Antibody Fv variants against sulfur carrier protein TusA

Target, TusA: MTDFTPDAILDATGLNCPEPVMMLHQHVRNLAAGGLLKVIATDPSTRRDIPKFCNFLGHELLQQQEDAGTFLYWIRKKAD

Starting Fv, numbered sequentially along each chain: VH: QVQLVQSGAEVKKPGSSVKVSCKASGYTFLKFPIHWVRQAPGQGLEWMGIIMPLLGYAYYNQRFKGRVTITADESTSTAYMELSSLRSEDTAVYYCARGEGEDWYFAYWGQGTLVTVSS VL: DIVMTQTPLSLSVTPGQPASISCRSSQSLVSVFGYNMLHWYLQKPGQSPQLLIYKASNRASGVPDRFSGSGSGTDFTLKISRVEAEDVGVYYCMQDVTLVLTFGQGTKLEIK

Predicted structure:
Amino acid sequence: MTDFTPDAILDATGLNCPEPVMMLHQHVRNLAAGGLLKVIATDPSTRRDIPKFCNFLGHELLQQQEDAGTFLYWIRKKAD
Amino acid sequence: QVQLVQSGAEVKKPGSSVKVSCKASGYTFLKFPIHWVRQAPGQGLEWMGIIMPLLGYAYYNQRFKGRVTITADESTSTAYMELSSLRSEDTAVYYCARGEGEDWYFAYWGQGTLVTVSS
Amino acid sequence: DIVMTQTPLSLSVTPGQPASISCRSSQSLVSVFGYNMLHWYLQKPGQSPQLLIYKASNRASGVPDRFSGSGSGTDFTLKISRVEAEDVGVYYCMQDVTLVLTFGQGTKLEIK
Repeated sequence: MTDFTPDAILDATGLNCPEPVMMLHQHVRNLAAGGLLKVIATDPSTRRDIPKFCNFLGHELLQQQEDAGTFLYWIRKKAD
Repeated sequence: QVQLVQSGAEVKKPGSSVKVSCKASGYTFLKFPIHWVRQAPGQGLEWMGIIMPLLGYAYYNQRFKGRVTITADESTSTAYMELSSLRSEDTAVYYCARGEGEDWYFAYWGQGTLVTVSS
Repeated sequence: DIVMTQTPLSLSVTPGQPASISCRSSQSLVSVFGYNMLHWYLQKPGQSPQLLIYKASNRASGVPDRFSGSGSGTDFTLKISRVEAEDVGVYYCMQDVTLVLTFGQGTKLEIK
């Protein structure tokens, strides 16, 4: 459970690869440096793709949760 | 400096396919998506799709109905756009483009590749 | 897809006079973070497009300050305070608030 209030929420429920990660990229570029994004997804491929995106691009994956086929991610955009 | 250098002009017959290359330099290829945009003679700009080289995922304008395939080869820092089942309406200049930083507004453009489809 | 409509489609301007180009979108271009995701390009004759204005009002590097952008939501304007001969070409607006990027149909600027 996160105590963080996100600056934005990306609802990617019902979307399948590659749309969730494409929308993530689109949202992160609009996020201010240090901004917090919560992602809600239902595609299991996001468990691999979102950590890889964050790790390679330098964004911080603060928390990752899974509950009954729903996947939650809290991402902090890197400082410039 | 960031550069996008495209392959040369092509003349194609209807029903064939074309594969245009876009060699990137001056930056970390995997970090930035590459977009493809075309422009028919005397016409406006039309976005075709995007490739994220990091994950190997592409996303397409549905207008092309599966005729377009966009790929990337990280070992050569090159993106490709292949358009199949060519028609005369596909005669256009094809551009690759990249955003500034992580943004998708296009600060960097290739020089364009003219593809002419004629019988 | 978001439809981008430019007016006028053609503009003939006396050198030194102002010019104004409108871009209207079928949906709001405001991102979840409050940015207007509307950008302007100039394509000079025989050249690739070049970025002029990003996020409605920010001039790209090297763009003269006679170019300015304004607007929000669905209505946007590009202004040239004093048109010069080098400003000839076709101006396009573009949105990237959605995954499918779309351009306006273009506005051709000519010197009369």

All structures and effects on binding here were computed, not measured, and are at best a prediction model's reasonable guesses.

1. Heavy W104Q was paired with light L99S. Heavy Trp104 had hydrogen-bonded to target His25 and lain against it and Arg29, while light Leu99 had touched target Met22, Met23 and Gln26. Our model suggested that the pair greatly hindered recognition of the target. The variant could not be placed reliably, so the loss of two large nonpolar surfaces was only a plausible cause.

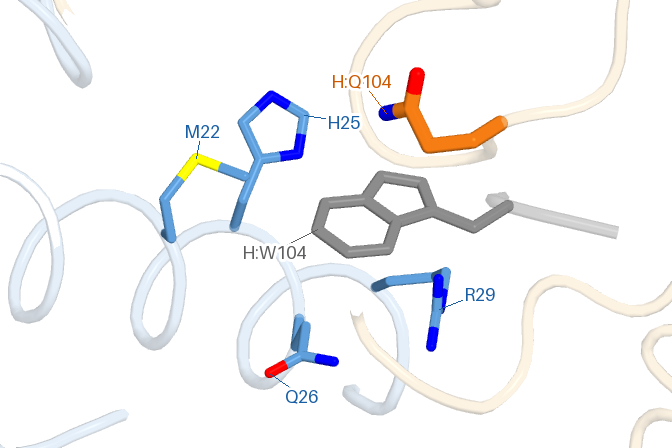
Heavy W104Q, with the old side chain gray, the new one orange, and target Met22, His25, Gln26 and Arg29 blue. These views use one predicted model apiece and draw its polar contacts as dashes; the text follows the consensus of the predictions, so the two can differ.

2. Heavy Y59H was combined with light S31Y. Heavy Tyr59 had hydrogen-bonded to target Glu19 and rested on Met22, and light Ser31 had grazed target Asn30. One would expect this variant to bind far more weakly than its parent, the starting Fv. No dependable structure emerged to show which mutation was responsible.

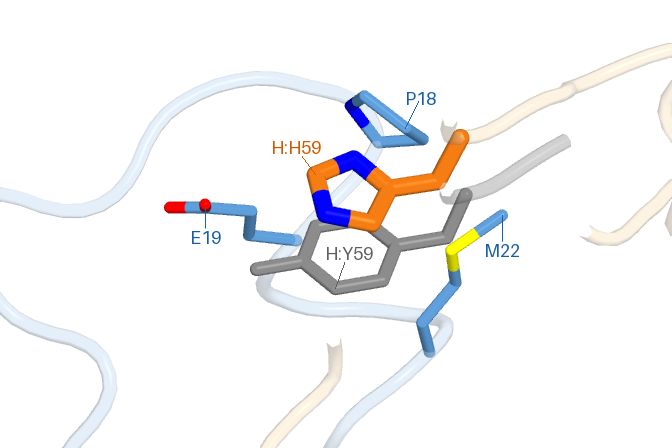
Heavy Y59H beside target Pro18, Glu19 and Met22.

3. Heavy A58W enlarged a CDR-H2 residue that had only brushed target Pro18 and Met22. With this mutation, predicted binding weakened sharply. The new contacts were uncertain, but an indole ring may have been too bulky for a spot between two contacting tyrosines, heavy Tyr57 and Tyr59.

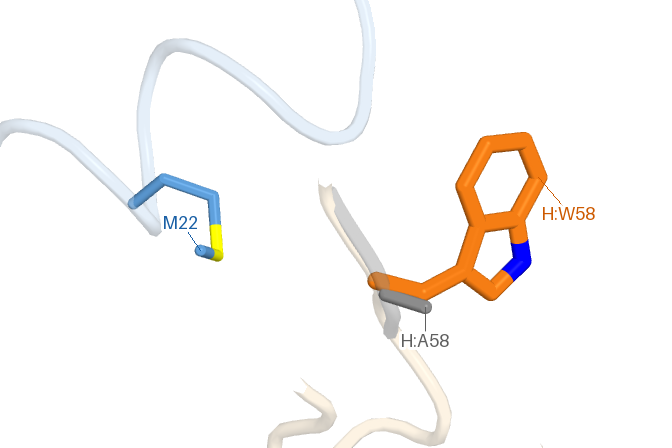
Heavy A58W beside target Met22.

4. Heavy M52R replaced a CDR-H2 methionine nestled against target Met22, His25 and Phe53. In this variant, the modelled interaction with the target was greatly weakened. The complex had no trustworthy arrangement. Presumably this largely nonpolar patch could not repay the cost of stripping water from a charged side chain.

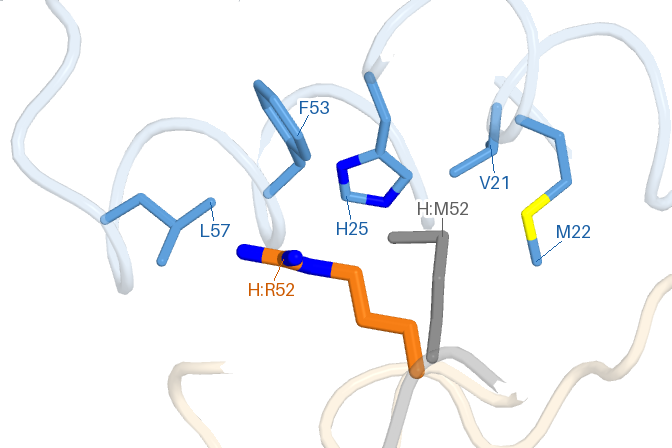
Heavy M52R among target Val21, Met22, His25, Phe53 and Leu57.

5. Light L99D changed the CDR-L3 leucine lying on target Met22, Met23 and Gln26. Our model suggested that it severely hindered recognition. No binding geometry could be assigned with confidence, though a short carboxylate was probably a poor partner for two methionines.

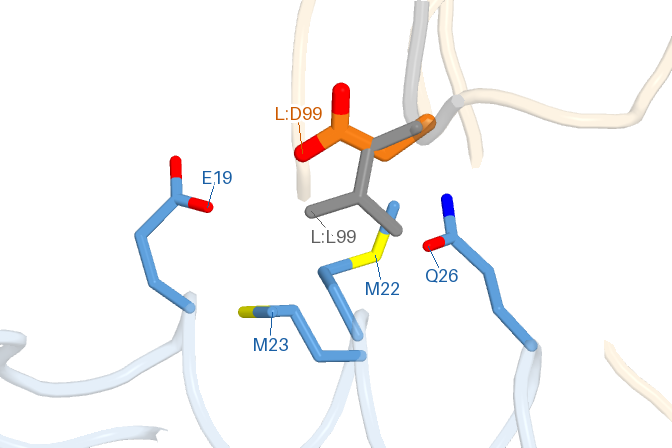
Light L99D near target Glu19, Met22, Met23 and Gln26.

6. Light F33Y and Y35F moved a hydroxyl between two CDR-L1 rings. Light Phe33 had touched target Ala8, Asn30 and Leu31, and light Tyr35 only Asn30. One would expect this variant to bind far more tightly, and it became the parent. Light Tyr33 kept those contacts and added target His27, hydrogen-bonding to its backbone and side chain, while light Phe35 stayed on target Asn30. Either the added contacts or easier burial of the ring at 35 could have explained the gain.

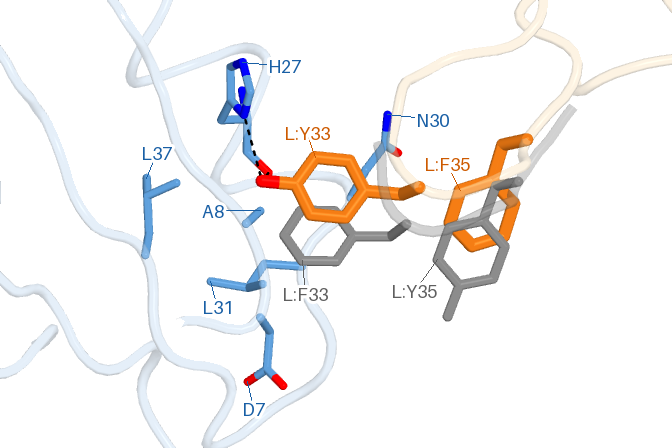
Light F33Y and Y35F with target Ala8, His27, Asn30 and Leu31.

7. Heavy K31L and Y57N were made together. Heavy Lys31 had touched target Leu57, near the like charge of target Lys78. Heavy Tyr57 had covered target Cys17, Pro18 and Asp49, hydrogen-bonding to the last. With these mutations, predicted binding weakened. Heavy Leu31 met target Phe56, and heavy Asn57 reached only target Pro18. Losing the ring's contacts may have outweighed any relief from charge repulsion.

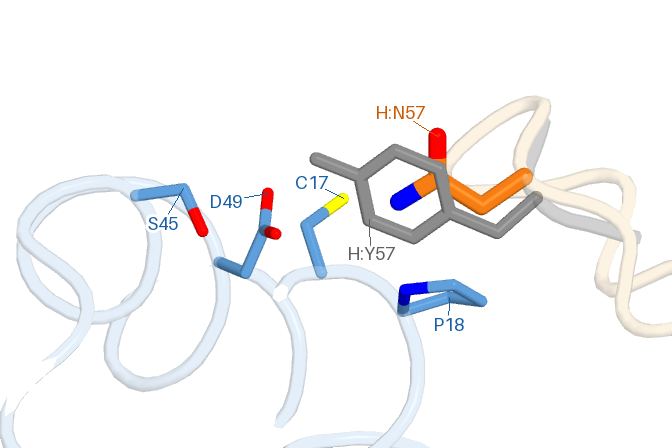
Heavy Y57N near target Cys17, Pro18, Ser45 and Asp49.

8. Heavy D103Q altered a CDR-H3 aspartate that had scarcely reached target Arg29 and Asn30. The computed interaction was strengthened, and this variant became the parent. Heavy Gln103 lay along target Arg29 and hydrogen-bonded to its backbone and to Asn30, while heavy Tyr57 picked up a hydrogen bond to target Arg48. Glutamine's extra length and its ability to donate hydrogen bonds likely made the difference.

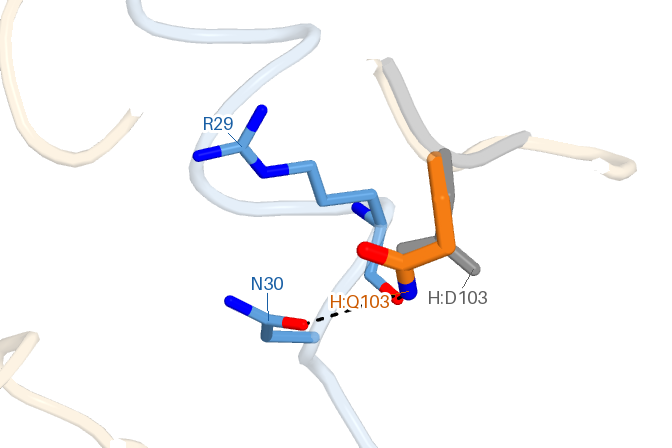
Heavy D103Q beside target Arg29 and Asn30.

9. Heavy K31Y and E102I replaced the lysine on target Leu57 and a CDR-H3 glutamate that had leaned on target Arg29 and formed a salt bridge with Lys77. Our model suggested that the pair hindered recognition. Heavy Tyr31 touched target Phe56, and heavy Ile102 touched target Val28 and Arg29. The salt bridge and the bond from heavy Gln103 to target Asn30 were gone, and new packing apparently did not compensate.

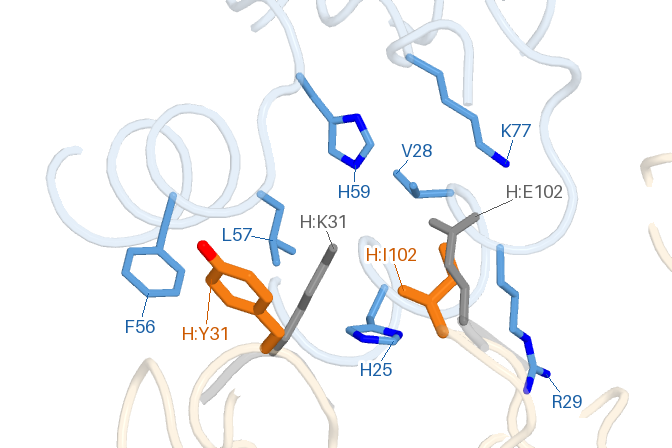
Heavy E102I and K31Y with target Val28, Arg29, Phe56, Leu57 and Lys77.

10. Heavy Y59L and W104H changed two aromatics. In the parent, heavy Tyr59 had covered target Pro18, Glu19 and Met22 and bonded to Glu19, while heavy Trp104 had spanned target Met22, His25 and Gln26. One would expect this variant to bind much more weakly. Heavy Leu59 hardly reached target Met22. Heavy His104 hydrogen-bonded to target His25 and Arg29, but the salt bridge to target Lys77 disappeared. The smaller side chains probably left the surface around target Met22 poorly covered.

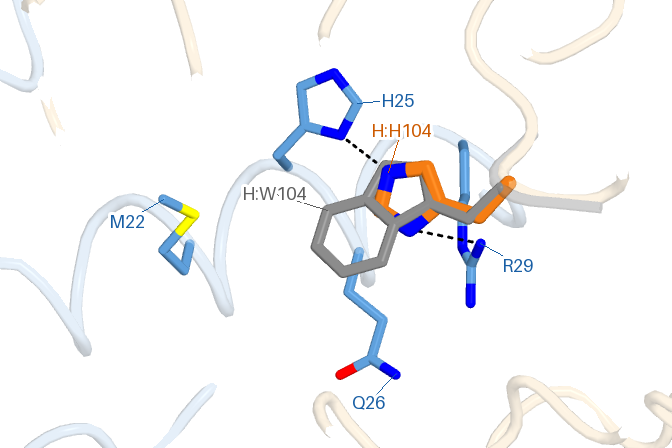
Heavy W104H with target Met22, His25, Gln26 and Arg29.

11. Light Y33L and F35Y replaced the tyrosine bonded to target His27 and restored the hydroxyl on the ring against target Asn30. With these mutations, predicted binding fell steeply. Light Leu33 retained target Ala8, Asn30 and Leu31 but lost His27, and light Tyr35 still touched target Asn30. The missing ring, the returning hydroxyl or both could have been responsible.

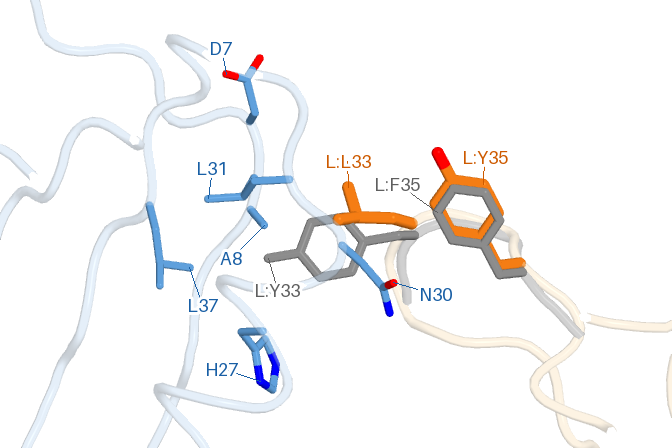
Light Y33L and F35Y with target Ala8, His27, Asn30 and Leu31.

12. Heavy E102T and light Y33R exchanged the glutamate paired with target Lys77 and the tyrosine on target Ala8, His27, Asn30 and Leu31. In this variant, the modelled interaction was greatly weakened. Heavy Thr102 hydrogen-bonded to target Lys77, and light Arg33 formed a salt bridge with target Asp7 but left Ala8, His27 and Leu31. Heavy Tyr59 and Gln103 also each lost a hydrogen bond. The new polar contacts seemed a poor trade.

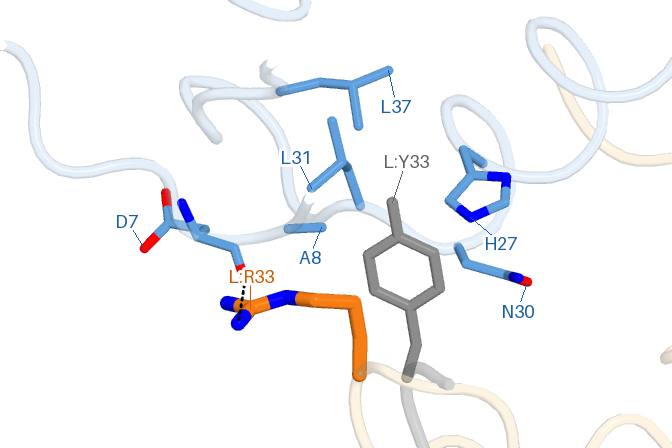
Light Y33R with target Asp7, Ala8, His27, Asn30 and Leu31.

13. Light Y33F and L99H removed the hydroxyl facing target His27 and the leucine on target Glu19, Met22, Met23 and Gln26. Our model suggested that together they strongly hindered recognition. Light Phe33 now touched target Asp7, Asn30 and Leu31. Light His99 hydrogen-bonded to target Glu19 and Gln26 but lost Met23, and heavy Gln103 lost contacts too. A polar residue at light 99 was a plausible cause, in line with L99D, though it was not isolated here.

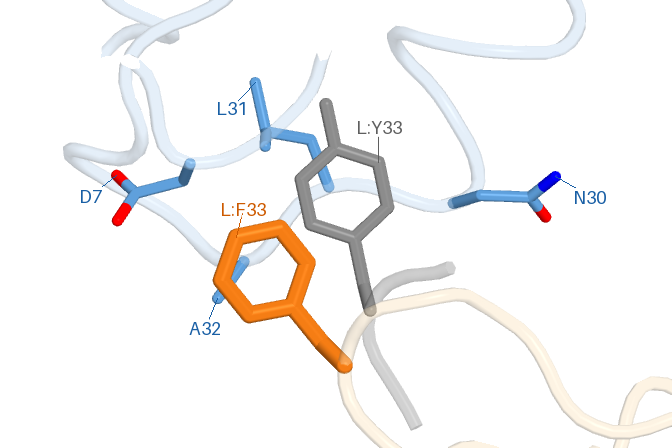
Light Y33F near target Asp7, Asn30, Leu31 and Ala32, with the parent overlaid on the new pose.

14. Heavy F32H and E102L changed a CDR-H1 residue with no consistent target contact and the glutamate on target Arg29 and Lys77. One would expect this variant to bind about as tightly as the parent, which was retained. Heavy His32 likewise made no lasting contact, and heavy Leu102 kept target Arg29 without the salt bridge. Added packing elsewhere, on target Val21, His25 and Phe53, may have offset that loss.

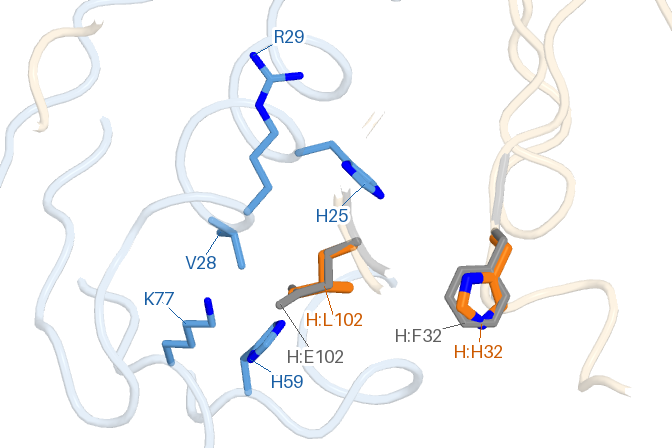
Heavy E102L and F32H with target His25, Val28, Arg29, His59 and Lys77.

15. Heavy E102L was made alone, again replacing the partner of target Arg29 and Lys77. With this mutation, predicted binding weakened. Heavy Leu102 only skimmed target His25 and Arg29, suggesting that the glutamate's salt bridge and packing had been useful. The contacts did not clearly explain why F32H had made a difference.

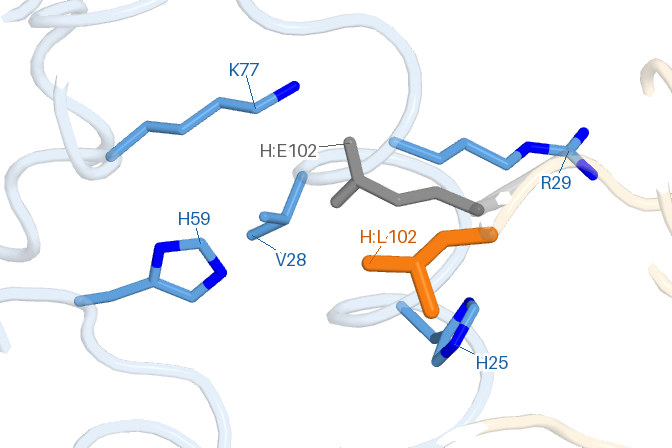
Heavy E102L near target His25, Val28, Arg29, His59 and Lys77.

16. Light Y33Q replaced the ring on target Ala8, His27, Asn30 and Leu31. In this variant, the computed interaction was weakened. Light Gln33 held only target Asn30 and Leu31, and heavy Gln103 lost its bond to target Asn30. A flexible amide probably could not fill the site as a flat ring had.

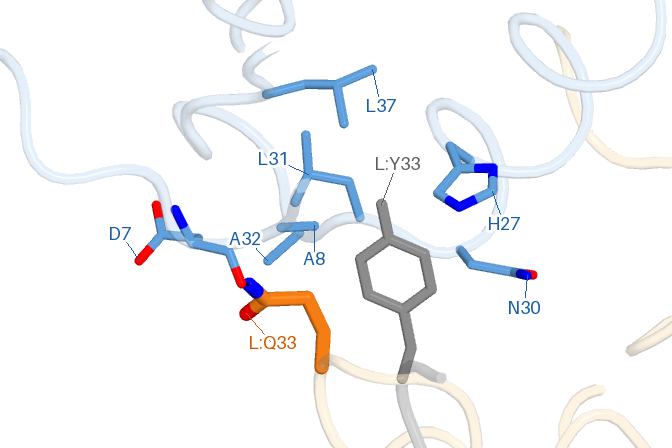
Light Y33Q with target Ala8, His27, Asn30 and Leu31.

17. Heavy E102L was combined with light S31D, changing the glutamate on target Arg29 and Lys77 and the CDR-L1 serine at the edge of target Asn30. Our model suggested that the pair left recognition about the same, and the parent was kept. Heavy Leu102 rested on target Arg29, and light Asp31 hydrogen-bonded to target Asn30. Since E102L alone had fared worse, S31D appeared to compensate, perhaps through that bond.

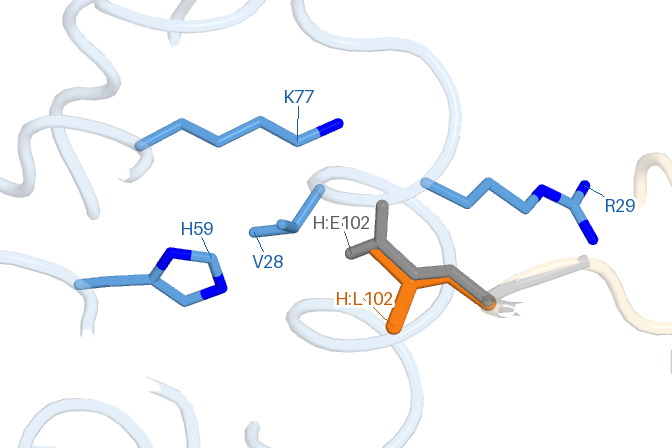
Heavy E102L near target Val28, Arg29, His59 and Lys77.

18. Light S31D and Y33F changed the serine grazing target Asn30 and the tyrosine bonded to target His27. One would expect this variant to bind more tightly than the parent, which it replaced. Light Asp31 hydrogen-bonded to target Asn30. Light Phe33 gave up the hydrogen bonds but still covered target Ala8, His27, Asn30 and Leu31. The ring thus seemed more important than its hydroxyl, and the aspartate plausibly contributed, as in variant 17.

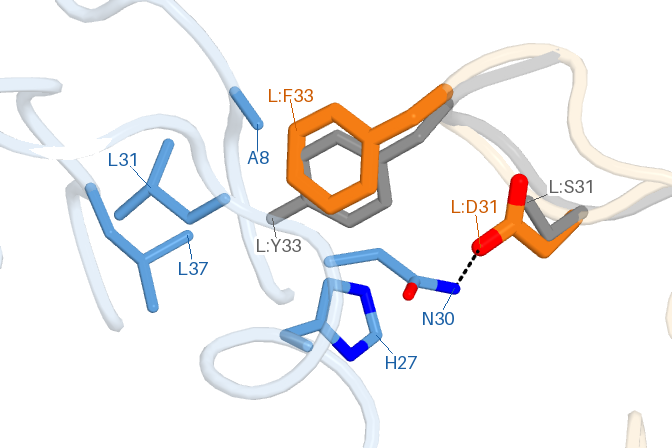
Light Y33F and S31D with target Ala8, His27, Asn30, Leu31 and Leu37.

Variant 18 was the best overall, with predicted binding far better than that of the starting Fv. It carried heavy D103Q, light S31D and light Y35F, with light position 33 back at its original phenylalanine.

Final Fv: VH: QVQLVQSGAEVKKPGSSVKVSCKASGYTFLKFPIHWVRQAPGQGLEWMGIIMPLLGYAYYNQRFKGRVTITADESTSTAYMELSSLRSEDTAVYYCARGEGEQWYFAYWGQGTLVTVSS VL: DIVMTQTPLSLSVTPGQPASISCRSSQSLVDVFGFNMLHWYLQKPGQSPQLLIYKASNRASGVPDRFSGSGSGTDFTLKISRVEAEDVGVYYCMQDVTLVLTFGQGTKLEIK

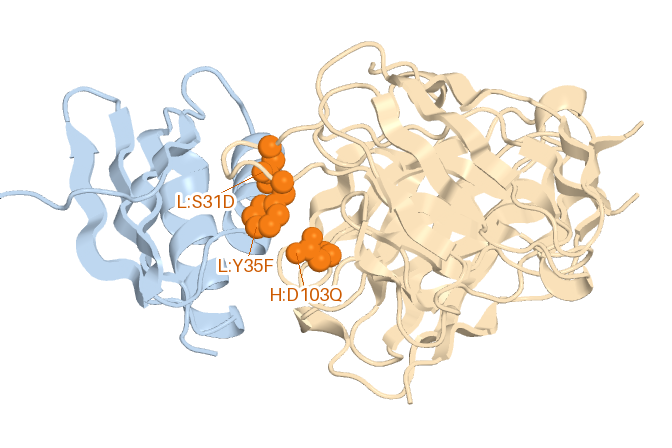
The final complex, with TusA pale blue, the Fv pale orange, and side chains that differ from the start as orange spheres.

The predictions favored nonpolar cover for the helical surface around target Met22, supplied by heavy Met52 and light Leu99. They also favored large aromatics: heavy Tyr57 bonded to target Asp49, heavy Tyr59 to target Glu19 and heavy Trp104 to target His25, although these three were only changed in double variants.

Around target Arg29 and Asn30, the preference was for polar side chains able to reach and hydrogen-bond, namely heavy Gln103 and light Asp31. Nearby, the best variants had phenylalanine or tyrosine at light 33 and phenylalanine at light 35, the latter never tested alone. Heavy Glu102 was favored opposite target Lys77, though a second mutation could offset its loss.

The predictions argued against charge at heavy 52, polar residues at light 99, a bulky ring at heavy 58 and non-aromatic residues at light 33. Variants that gained hydrogen bonds at the expense of broad packing were expected to bind more weakly, while those that improved added them with the packing largely intact.